# Fitting a nanobody to a phage head-tail adaptor

An arginine on a short helix marks the site considered here. Beside it lie a loop bearing nonpolar side chains and a β-strand, whose backbone can pair with a partner's. The target is a putative SPP1-family phage head-tail adaptor from Sphingopyxis, and the binder is a nanobody of 113 residues. All structures and binding effects are computed, not measured, and may be mistaken.

Target sequence: MKPFVLDQKITLQRYTATQDEYGEEVRTWTDLGDERAKKFQGRGDERRQAAREQGTKTATFMMHSNARTRGLLVRDRIVHDGANWDITDVSDGSPQRGFLEATATRVVE

Starting nanobody: DVQLVESGGGLVQPGGSLRLSCAASESIVRRYLMAWYRQGPGEQRELVAVINLAGETEYADSVKGRFTISRDNAKNMVYLLMSNLRPEDTAVYYCNRLRGRPWGQGTQVTVSS

Modelled complex:
Amino acid sequence: MKPFVLDQKITLQRYTATQDEYGEEVRTWTDLGDERAKKFQGRGDERRQAAREQGTKTATFMMHSNARTRGLLVRDRIVHDGANWDITDVSDGSPQRGFLEATATRVVE
Amino acid sequence: DVQLVESGGGLVQPGGSLRLSCAASESIVRRYLMAWYRQGPGEQRELVAVINLAGETEYADSVKGRFTISRDNAKNMVYLLMSNLRPEDTAVYYCNRLRGRPWGQGTQVTVSS
Repeated sequence: MKPFVLDQKITLQRYTATQDEYGEEVRTWTDLGDERAKKFQGRGDERRQAAREQGTKTATFMMHSNARTRGLLVRDRIVHDGANWDITDVSDGSPQRGFLEATATRVVE
Repeated sequence: DVQLVESGGGLVQPGGSLRLSCAASESIVRRYLMAWYRQGPGEQRELVAVINLAGETEYADSVKGRFTISRDNAKNMVYLLMSNLRPEDTAVYYCNRLRGRPWGQGTQVTVSS
């Protein structure tokens, strides 16, 4: 694997849910912060799964492991290049190197 | 393949408490989001609790305030402390990394008056 260049800028977001005056749920997305990331197109298994799932794309975002990124939850999302990527998994795939990976999917419009 | 062994289930009265344990055969607990799921008779497996890499937790609304997920990275263990148990909590409980396979055999929790 080539040395990592985190050449992408991403924004991490989390929603909070509140109720309006009619009792309807309102989701408000708040920025958790920006990160530098390396974006990988899905691996073979991920691509095959995405092809079976109508209207989705999958990518893996590698980023530094820090307090913000280790606090990611599956209800969080990644904003990258104007698109919203829903986080489906997070792993500490390179603990000796201080990186983690978030797998995320995007609905194709 | 990672093997997961859930334990600590049993028969308990409503309002009672149980502590479930999950042992993983490999060192995965510190590396992944870890979760407890449950499956009642004839139901699909549902997510109950998640603990992230920073130790922050999230719960299904039905168990919020009654269940606590935790982990011990050094022992490669995940726990679910269940209190104020209700009959609707009756299910087989499973642990795994989020989206992980294969599943363990689970541990049965039965809440019966």

In the starting model, the binder's CDR2 loop meets that arginine, target R70, and the stretch running on to R75. CDR1 lies along target V90 to D92, while CDR3 reaches target V74 and T88. Each round mutates the best design so far and is judged against it.

## Round 1: R31H and L98A

Checked in silico, R31H with L98A looks like an upgrade. In CDR1, H31 keeps the arginine's backbone pairing with target D92, hydrogen bonds to the aspartate itself and rests against target G93. In CDR3, L98 lay against target V74, which alanine only grazes. Binder L33 now packs against target L73 and V74, and binder L53 against target V90.

Removing bulk may let the neighbouring leucines settle closer, but the mutations cannot be credited separately. Both are carried forward.

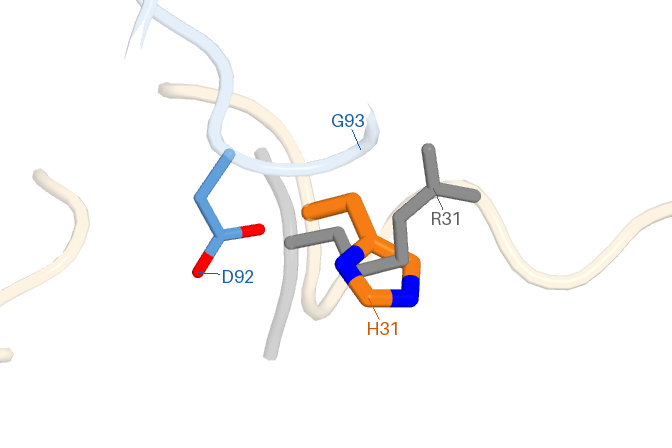
R31H beside target D92 and G93, with the old side chain gray, the new one orange and target residues blue. The close-ups each come from a single predicted structure, whose polar contacts are dashed; only those that persist from model to model count as bonds in the text.

## Round 2: L53Q and R97Y

Benchmarked against the best design so far, the L53Q and R97Y variant ranks far lower for predicted binding. Binder L53, in CDR2, sits against target R70, V90, S91 and D92, and binder R97, in CDR3, forms a salt bridge with target D89.

The variant cannot be placed reliably, so its contacts are unknown. Glutamine brings a polar amide to a packed position and tyrosine removes a complementary charge; either could be costly. Neither is kept.

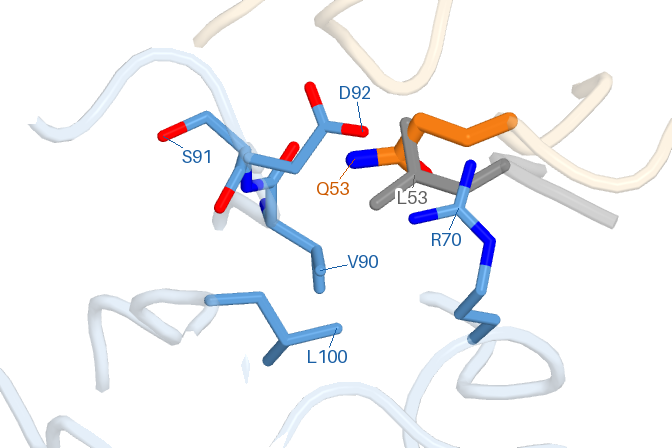
L53Q laid onto the earlier design's pose, near target R70, V90, S91 and D92.

## Round 3: V50A and L53V

Predicted binding after V50A and L53V is tentatively improved. Both shorten CDR2 side chains while keeping them nonpolar. Binder position 50 only skims target V74 before and after. V53 still rests on target R70 and D92, but gives up leucine's packing with V90 and S91 and its backbone hydrogen bond to R70.

Elsewhere, binder framework residue L47 meets target V74, and binder E58 gains a hydrogen bond to that valine's backbone. The smaller pair may let this face seat better. Both mutations are carried forward.

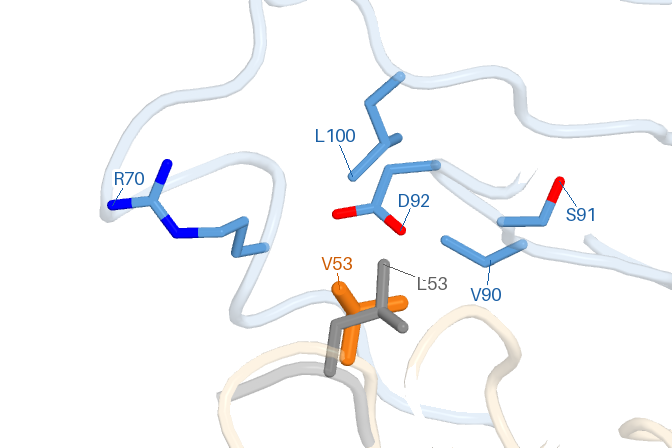
L53V among target R70, V90, S91 and D92.

## Round 4: E58L

The computed result for E58L is much weaker binding. In CDR2, E58 forms a salt bridge with target R75, packs against V74 and R75, and hydrogen bonds to their backbone. Leucine offers similar bulk without charge or side-chain hydrogen bonding, which plausibly explains why no dependable binding arrangement emerges. The glutamate stays.

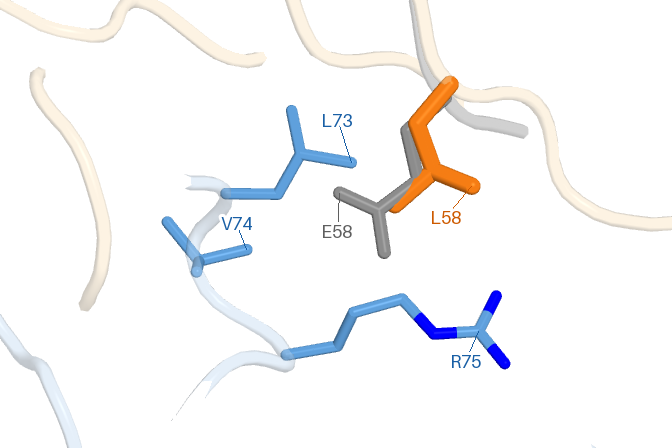
E58L beside target L73, V74 and R75.

## Round 5: R97S and G100L

The predicted consequence of R97S with G100L is weakened binding. Binder S97 still reaches target D89, but a neutral hydrogen bond replaces the salt bridge. Further along CDR3, G100 brushed target Q49 and T88, and leucine finds no lasting contact.

The lost charge pairing is a likely cost, although the leucine may contribute. Both mutations are dropped.

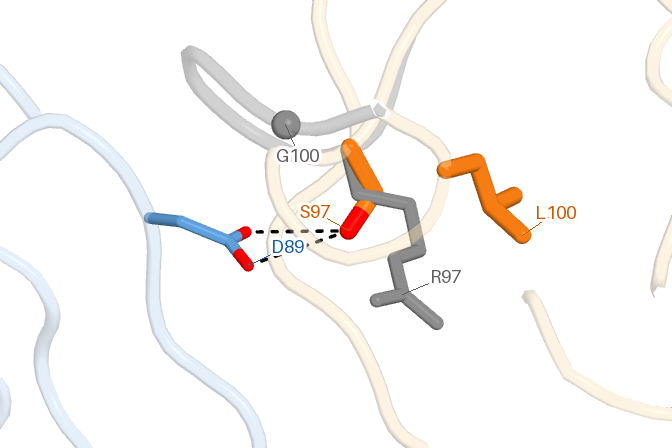
G100L and R97S with target D89, the old binder laid onto the new pose.

## Round 6: A98S

Carrying A98S, the modelled complex appears about as stable as that of the best design so far. Where alanine made glancing contact with target T88 and D89, serine hydrogen bonds to the T88 backbone and packs against D89.

A hydroxyl must give up bonds to water to make one at an interface, so the exchange may be roughly even. Alanine is retained.

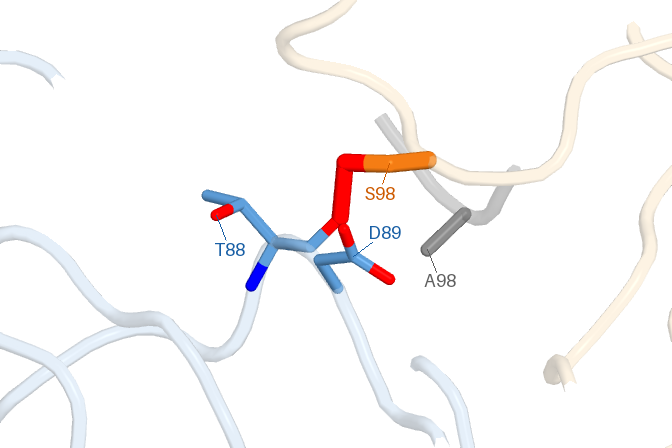
A98S next to target T88 and D89.

## Round 7: A50P and R99N

Checked in silico, A50P with R99N looks like a large downgrade. Binder P50 grazes target V74 much as alanine did. In CDR3, R99 paired its backbone with that of target T88, whereas N99 merely leans on the threonine.

The losses spread: binder Y32 no longer packs against target D89, and binder L47 and E58 lose their packing and hydrogen bond, respectively, with target V74. Proline restricts the backbone and might distort this face, but its effect cannot be separated from the asparagine's. Neither is kept.

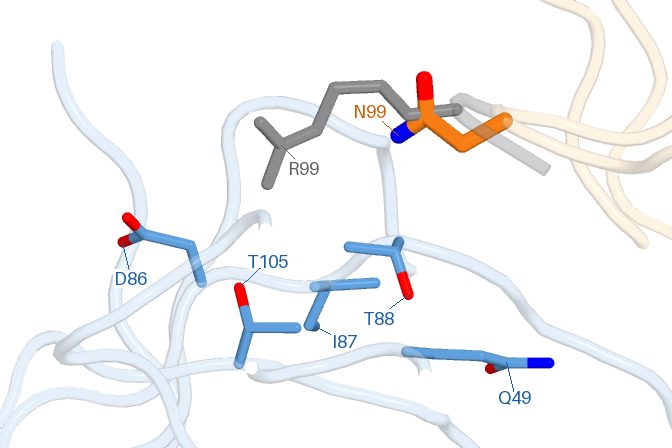
R99N near target Q49, I87 and T88.

## Round 8: Y32F and A54L

Set against the best design so far, the Y32F and A54L variant ranks about equally for predicted binding. In CDR1, F32 covers target D89 and S91 as tyrosine did, suggesting that the ring suffices without its hydroxyl.

In CDR2, L54 preserves alanine's packing and backbone pairing with target R70 and adds contact with G71. A main-chain interaction can often accommodate different side chains. The pair is not adopted.

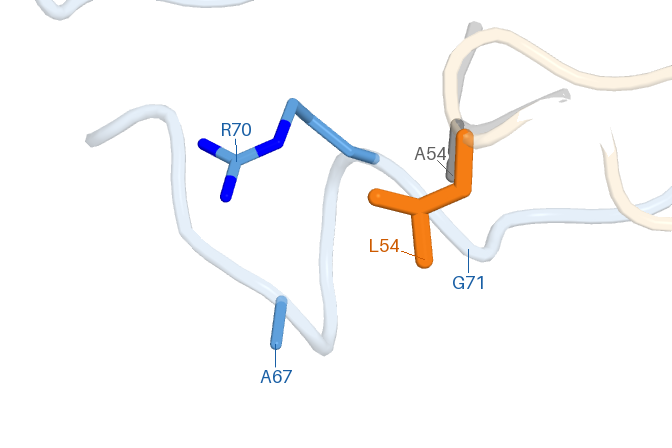
A54L beside target A67, R70 and G71.

## Round 9: R97W

Binding after R97W is, as a tentative prediction, greatly reduced. The arginine's salt bridge with target D89 gives way to a faint touch from tryptophan. Binder Y32 also loses its packing against D89, and binder R99 its backbone pairing with target T88.

This mutation isolates binder position 97. Together with the tyrosine and serine variants, it suggests that a positive charge here helps hold the binder against the target strand. R97 stays.

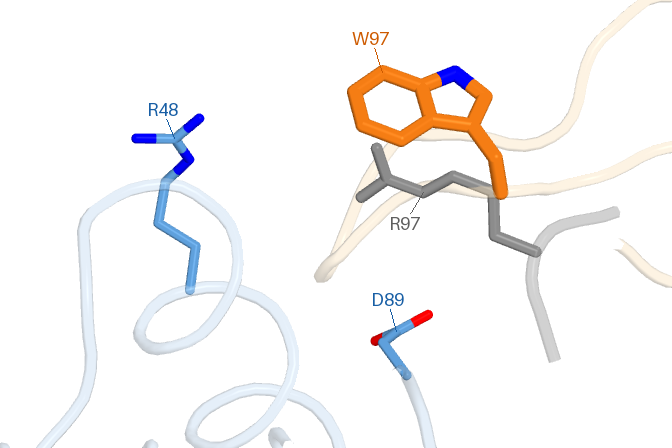
R97W with target R48 and D89.

## Round 10: A98N

For A98N, computed binding is essentially unaltered. Asparagine packs against target D89, where alanine only skirted T88 and D89. As with serine, closer contact from a small polar residue brings no clear benefit, perhaps because shedding water offsets it. The binder keeps A98.

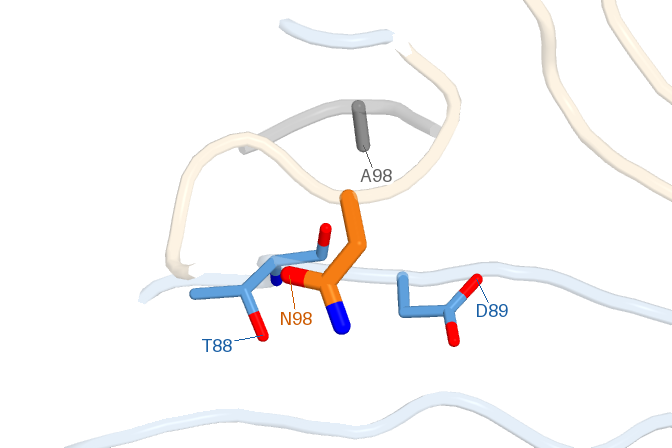
A98N next to target T88 and D89.

## Round 11: V53A and A98R

The expected consequence of V53A with A98R is severely weakened binding. Binder V53 rested on target R70 and D92, and A98 lay lightly by target T88 and D89; the variant has no trustworthy placement for comparison.

Alanine may be too small to fill the first position, or arginine too large for the second. Both mutations are discarded.

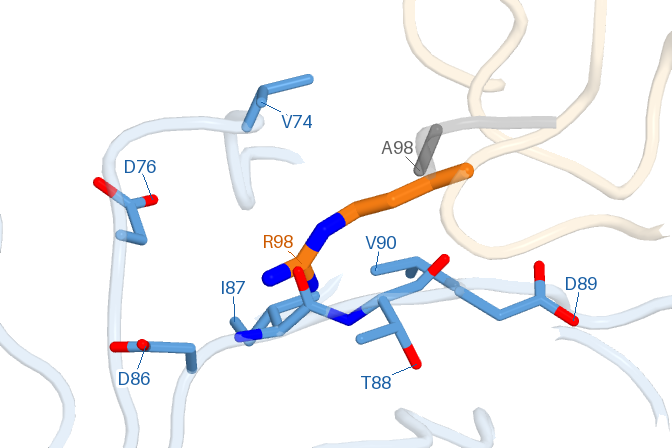
A98R laid onto the earlier design's pose, near target V74, T88, D89 and V90.

## Round 12: G100W

With G100W, the modelled complex appears more stable than that of the best design so far. Glycine scarcely reached target Q49 and T88. Tryptophan spreads across target D45 and Q49 on a helix and D89 and T103 on the strands, while its backbone pairs with T88. Binder R101 also gains hydrogen bonds with target Q49 and R52 and packs against R52.

The broad, flat indole seems to bridge helix and sheet, which leucine did not do when tried alongside R97S. G100W is carried forward.

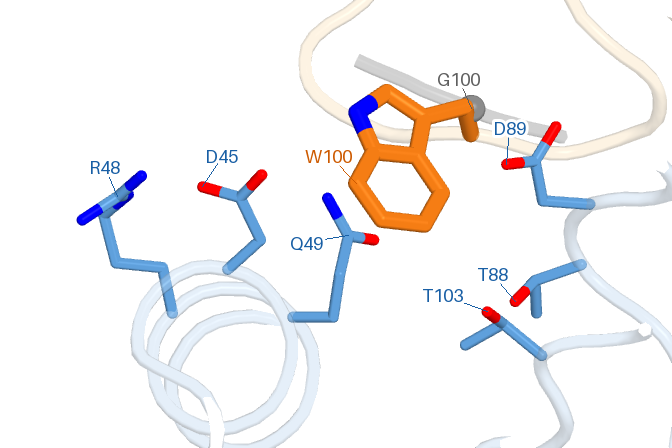
G100W among target D45, Q49, T88, D89 and T103.

## Round 13: Y59S and R99S

Examined in silico, Y59S with R99S looks like a downgrade. In CDR2, Y59 had only marginal contact with target R75, and serine has none that persists. Binder S99 keeps the backbone pairing with target T88 but loses arginine's hydrogen bond to the backbone of target V74. Binder R101 also loses its hydrogen bond and packing with target R52.

Serine is probably too short to reach V74, though Y59S may share the cost. Neither mutation is kept.

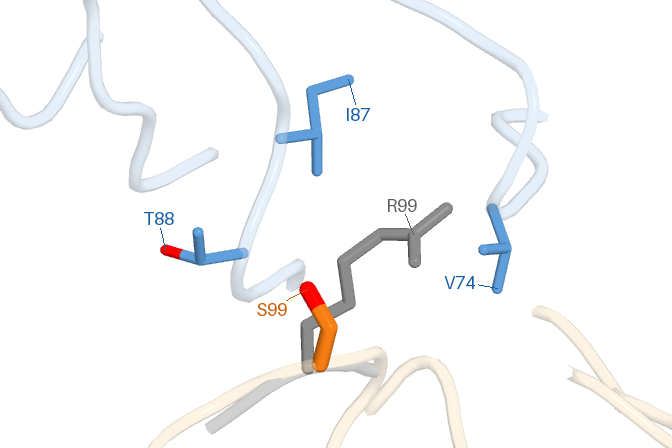
R99S with target V74, I87 and T88.

## Round 14: R99H

Compared with the best design so far, the R99H variant ranks lower for predicted binding. Again the backbone pairing with target T88 survives, while the hydrogen bond to target V74 disappears, as does that from binder R101 to target R52.

With binder Y59 untouched, the loss traces to position 99. Arginine's long reach apparently ties CDR3 to the target loop in a way that shorter polar residues cannot. R99 stays.

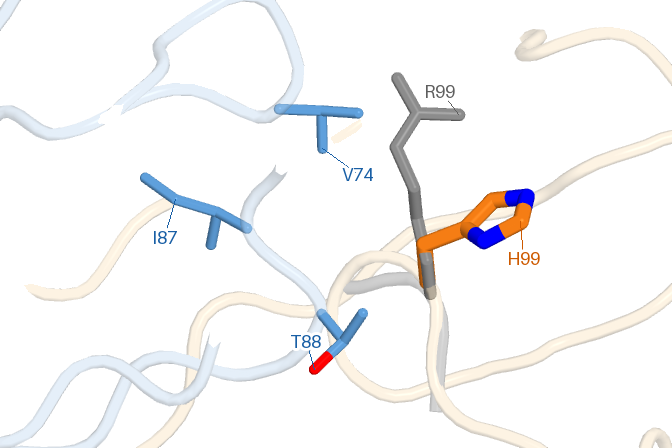
R99H with target V74, I87 and T88.

## Round 15: E58R

Modelled binding after E58R is sharply reduced, though the call is tentative. Binder E58 lies against target L73, hydrogen bonds to the V74 backbone and pairs with the charge of R75. The variant yields no reliable complex.

Arginine would set one positive charge against another. Since neutral leucine also fares badly, losing the carboxylate may be explanation enough. E58 is retained.

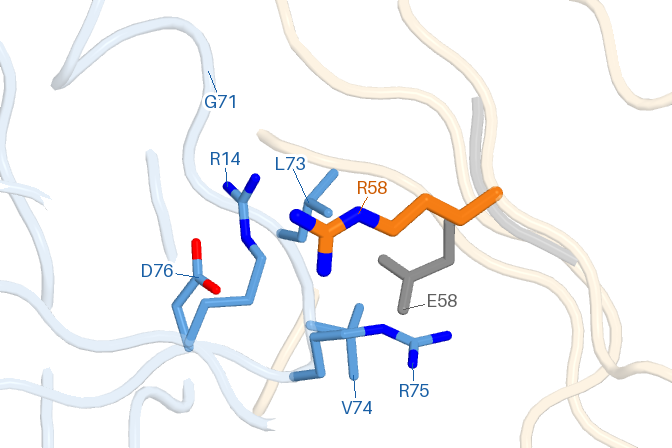
E58R laid onto the earlier design's pose, near target R14, L73, V74 and R75.

## Round 16: A54Y and E58F

Computation for A54Y with E58F gives much weaker binding. The model cannot settle on a placement, so the fate of binder A54's backbone pairing with target R70 is unknown.

Phenylalanine cannot reproduce glutamate's polar bonds to target V74 and R75, consistent with the other replacements of binder E58, although the bulky tyrosine could also interfere. Both mutations are dropped.

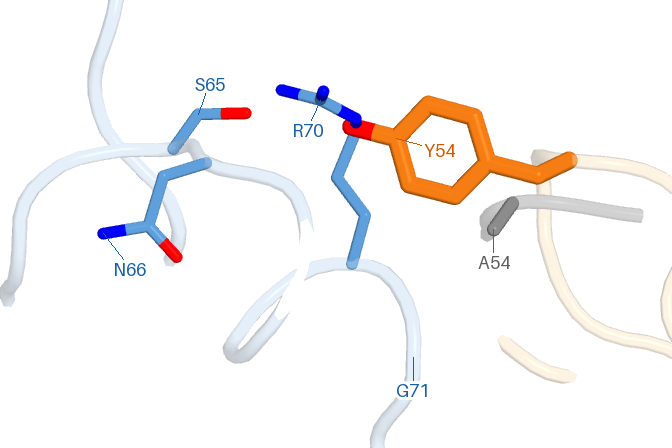
A54Y laid onto the earlier design's pose, near target S65, N66, R70 and G71.

## The resulting design: R31H, V50A, L53V, L98A and G100W

The best design overall comes from round 12. It ranks far above the start for predicted binding, and its interface is modelled with confidence.

Final nanobody: DVQLVESGGGLVQPGGSLRLSCAASESIVRHYLMAWYRQGPGEQRELVAAINVAGETEYADSVKGRFTISRDNAKNMVYLLMSNLRPEDTAVYYCNRARWRPWGQGTQVTVSS

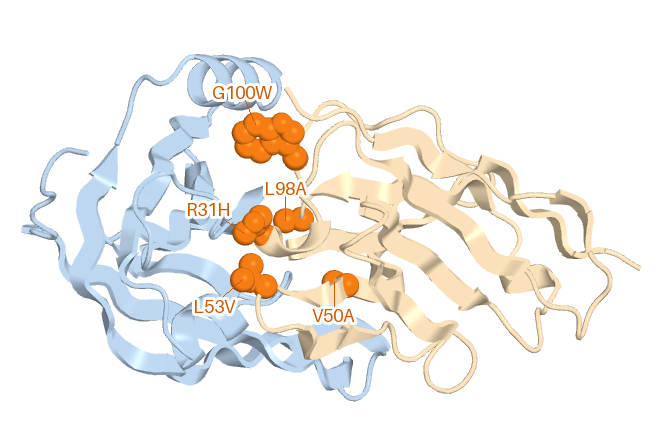
The whole final complex, with the target pale blue, the binder pale orange and side chains that differ from the start as orange spheres.

## What this target wants from a binder

The predictions favor complementary charges: glutamate at binder position 58 facing target R75, and arginine at 97 facing target D89. They also favor arginine at binder 99, reaching the backbone of target V74, and tryptophan at 100, spanning helix and sheet. Beneath these side chains, binder residues 31, 33, 99 and 100 pair their backbones with the target stretch from T88 to D92, as binder 54 does with target R70.

Around target L73 and V74, the favored design supplies nonpolar packing through binder L33 and L47. It has histidine at 31, an aromatic ring at 32 and compact residues at 50, 53 and 98, although the evidence for these comes mostly from paired mutations. Serine and asparagine are tolerated at 98 without clear gain.

The predictions argue against replacing binder E58, R97 or R99. Less certainly, since each was tried with another mutation, they disfavor proline at 50, glutamine or alanine at 53, and arginine at 98.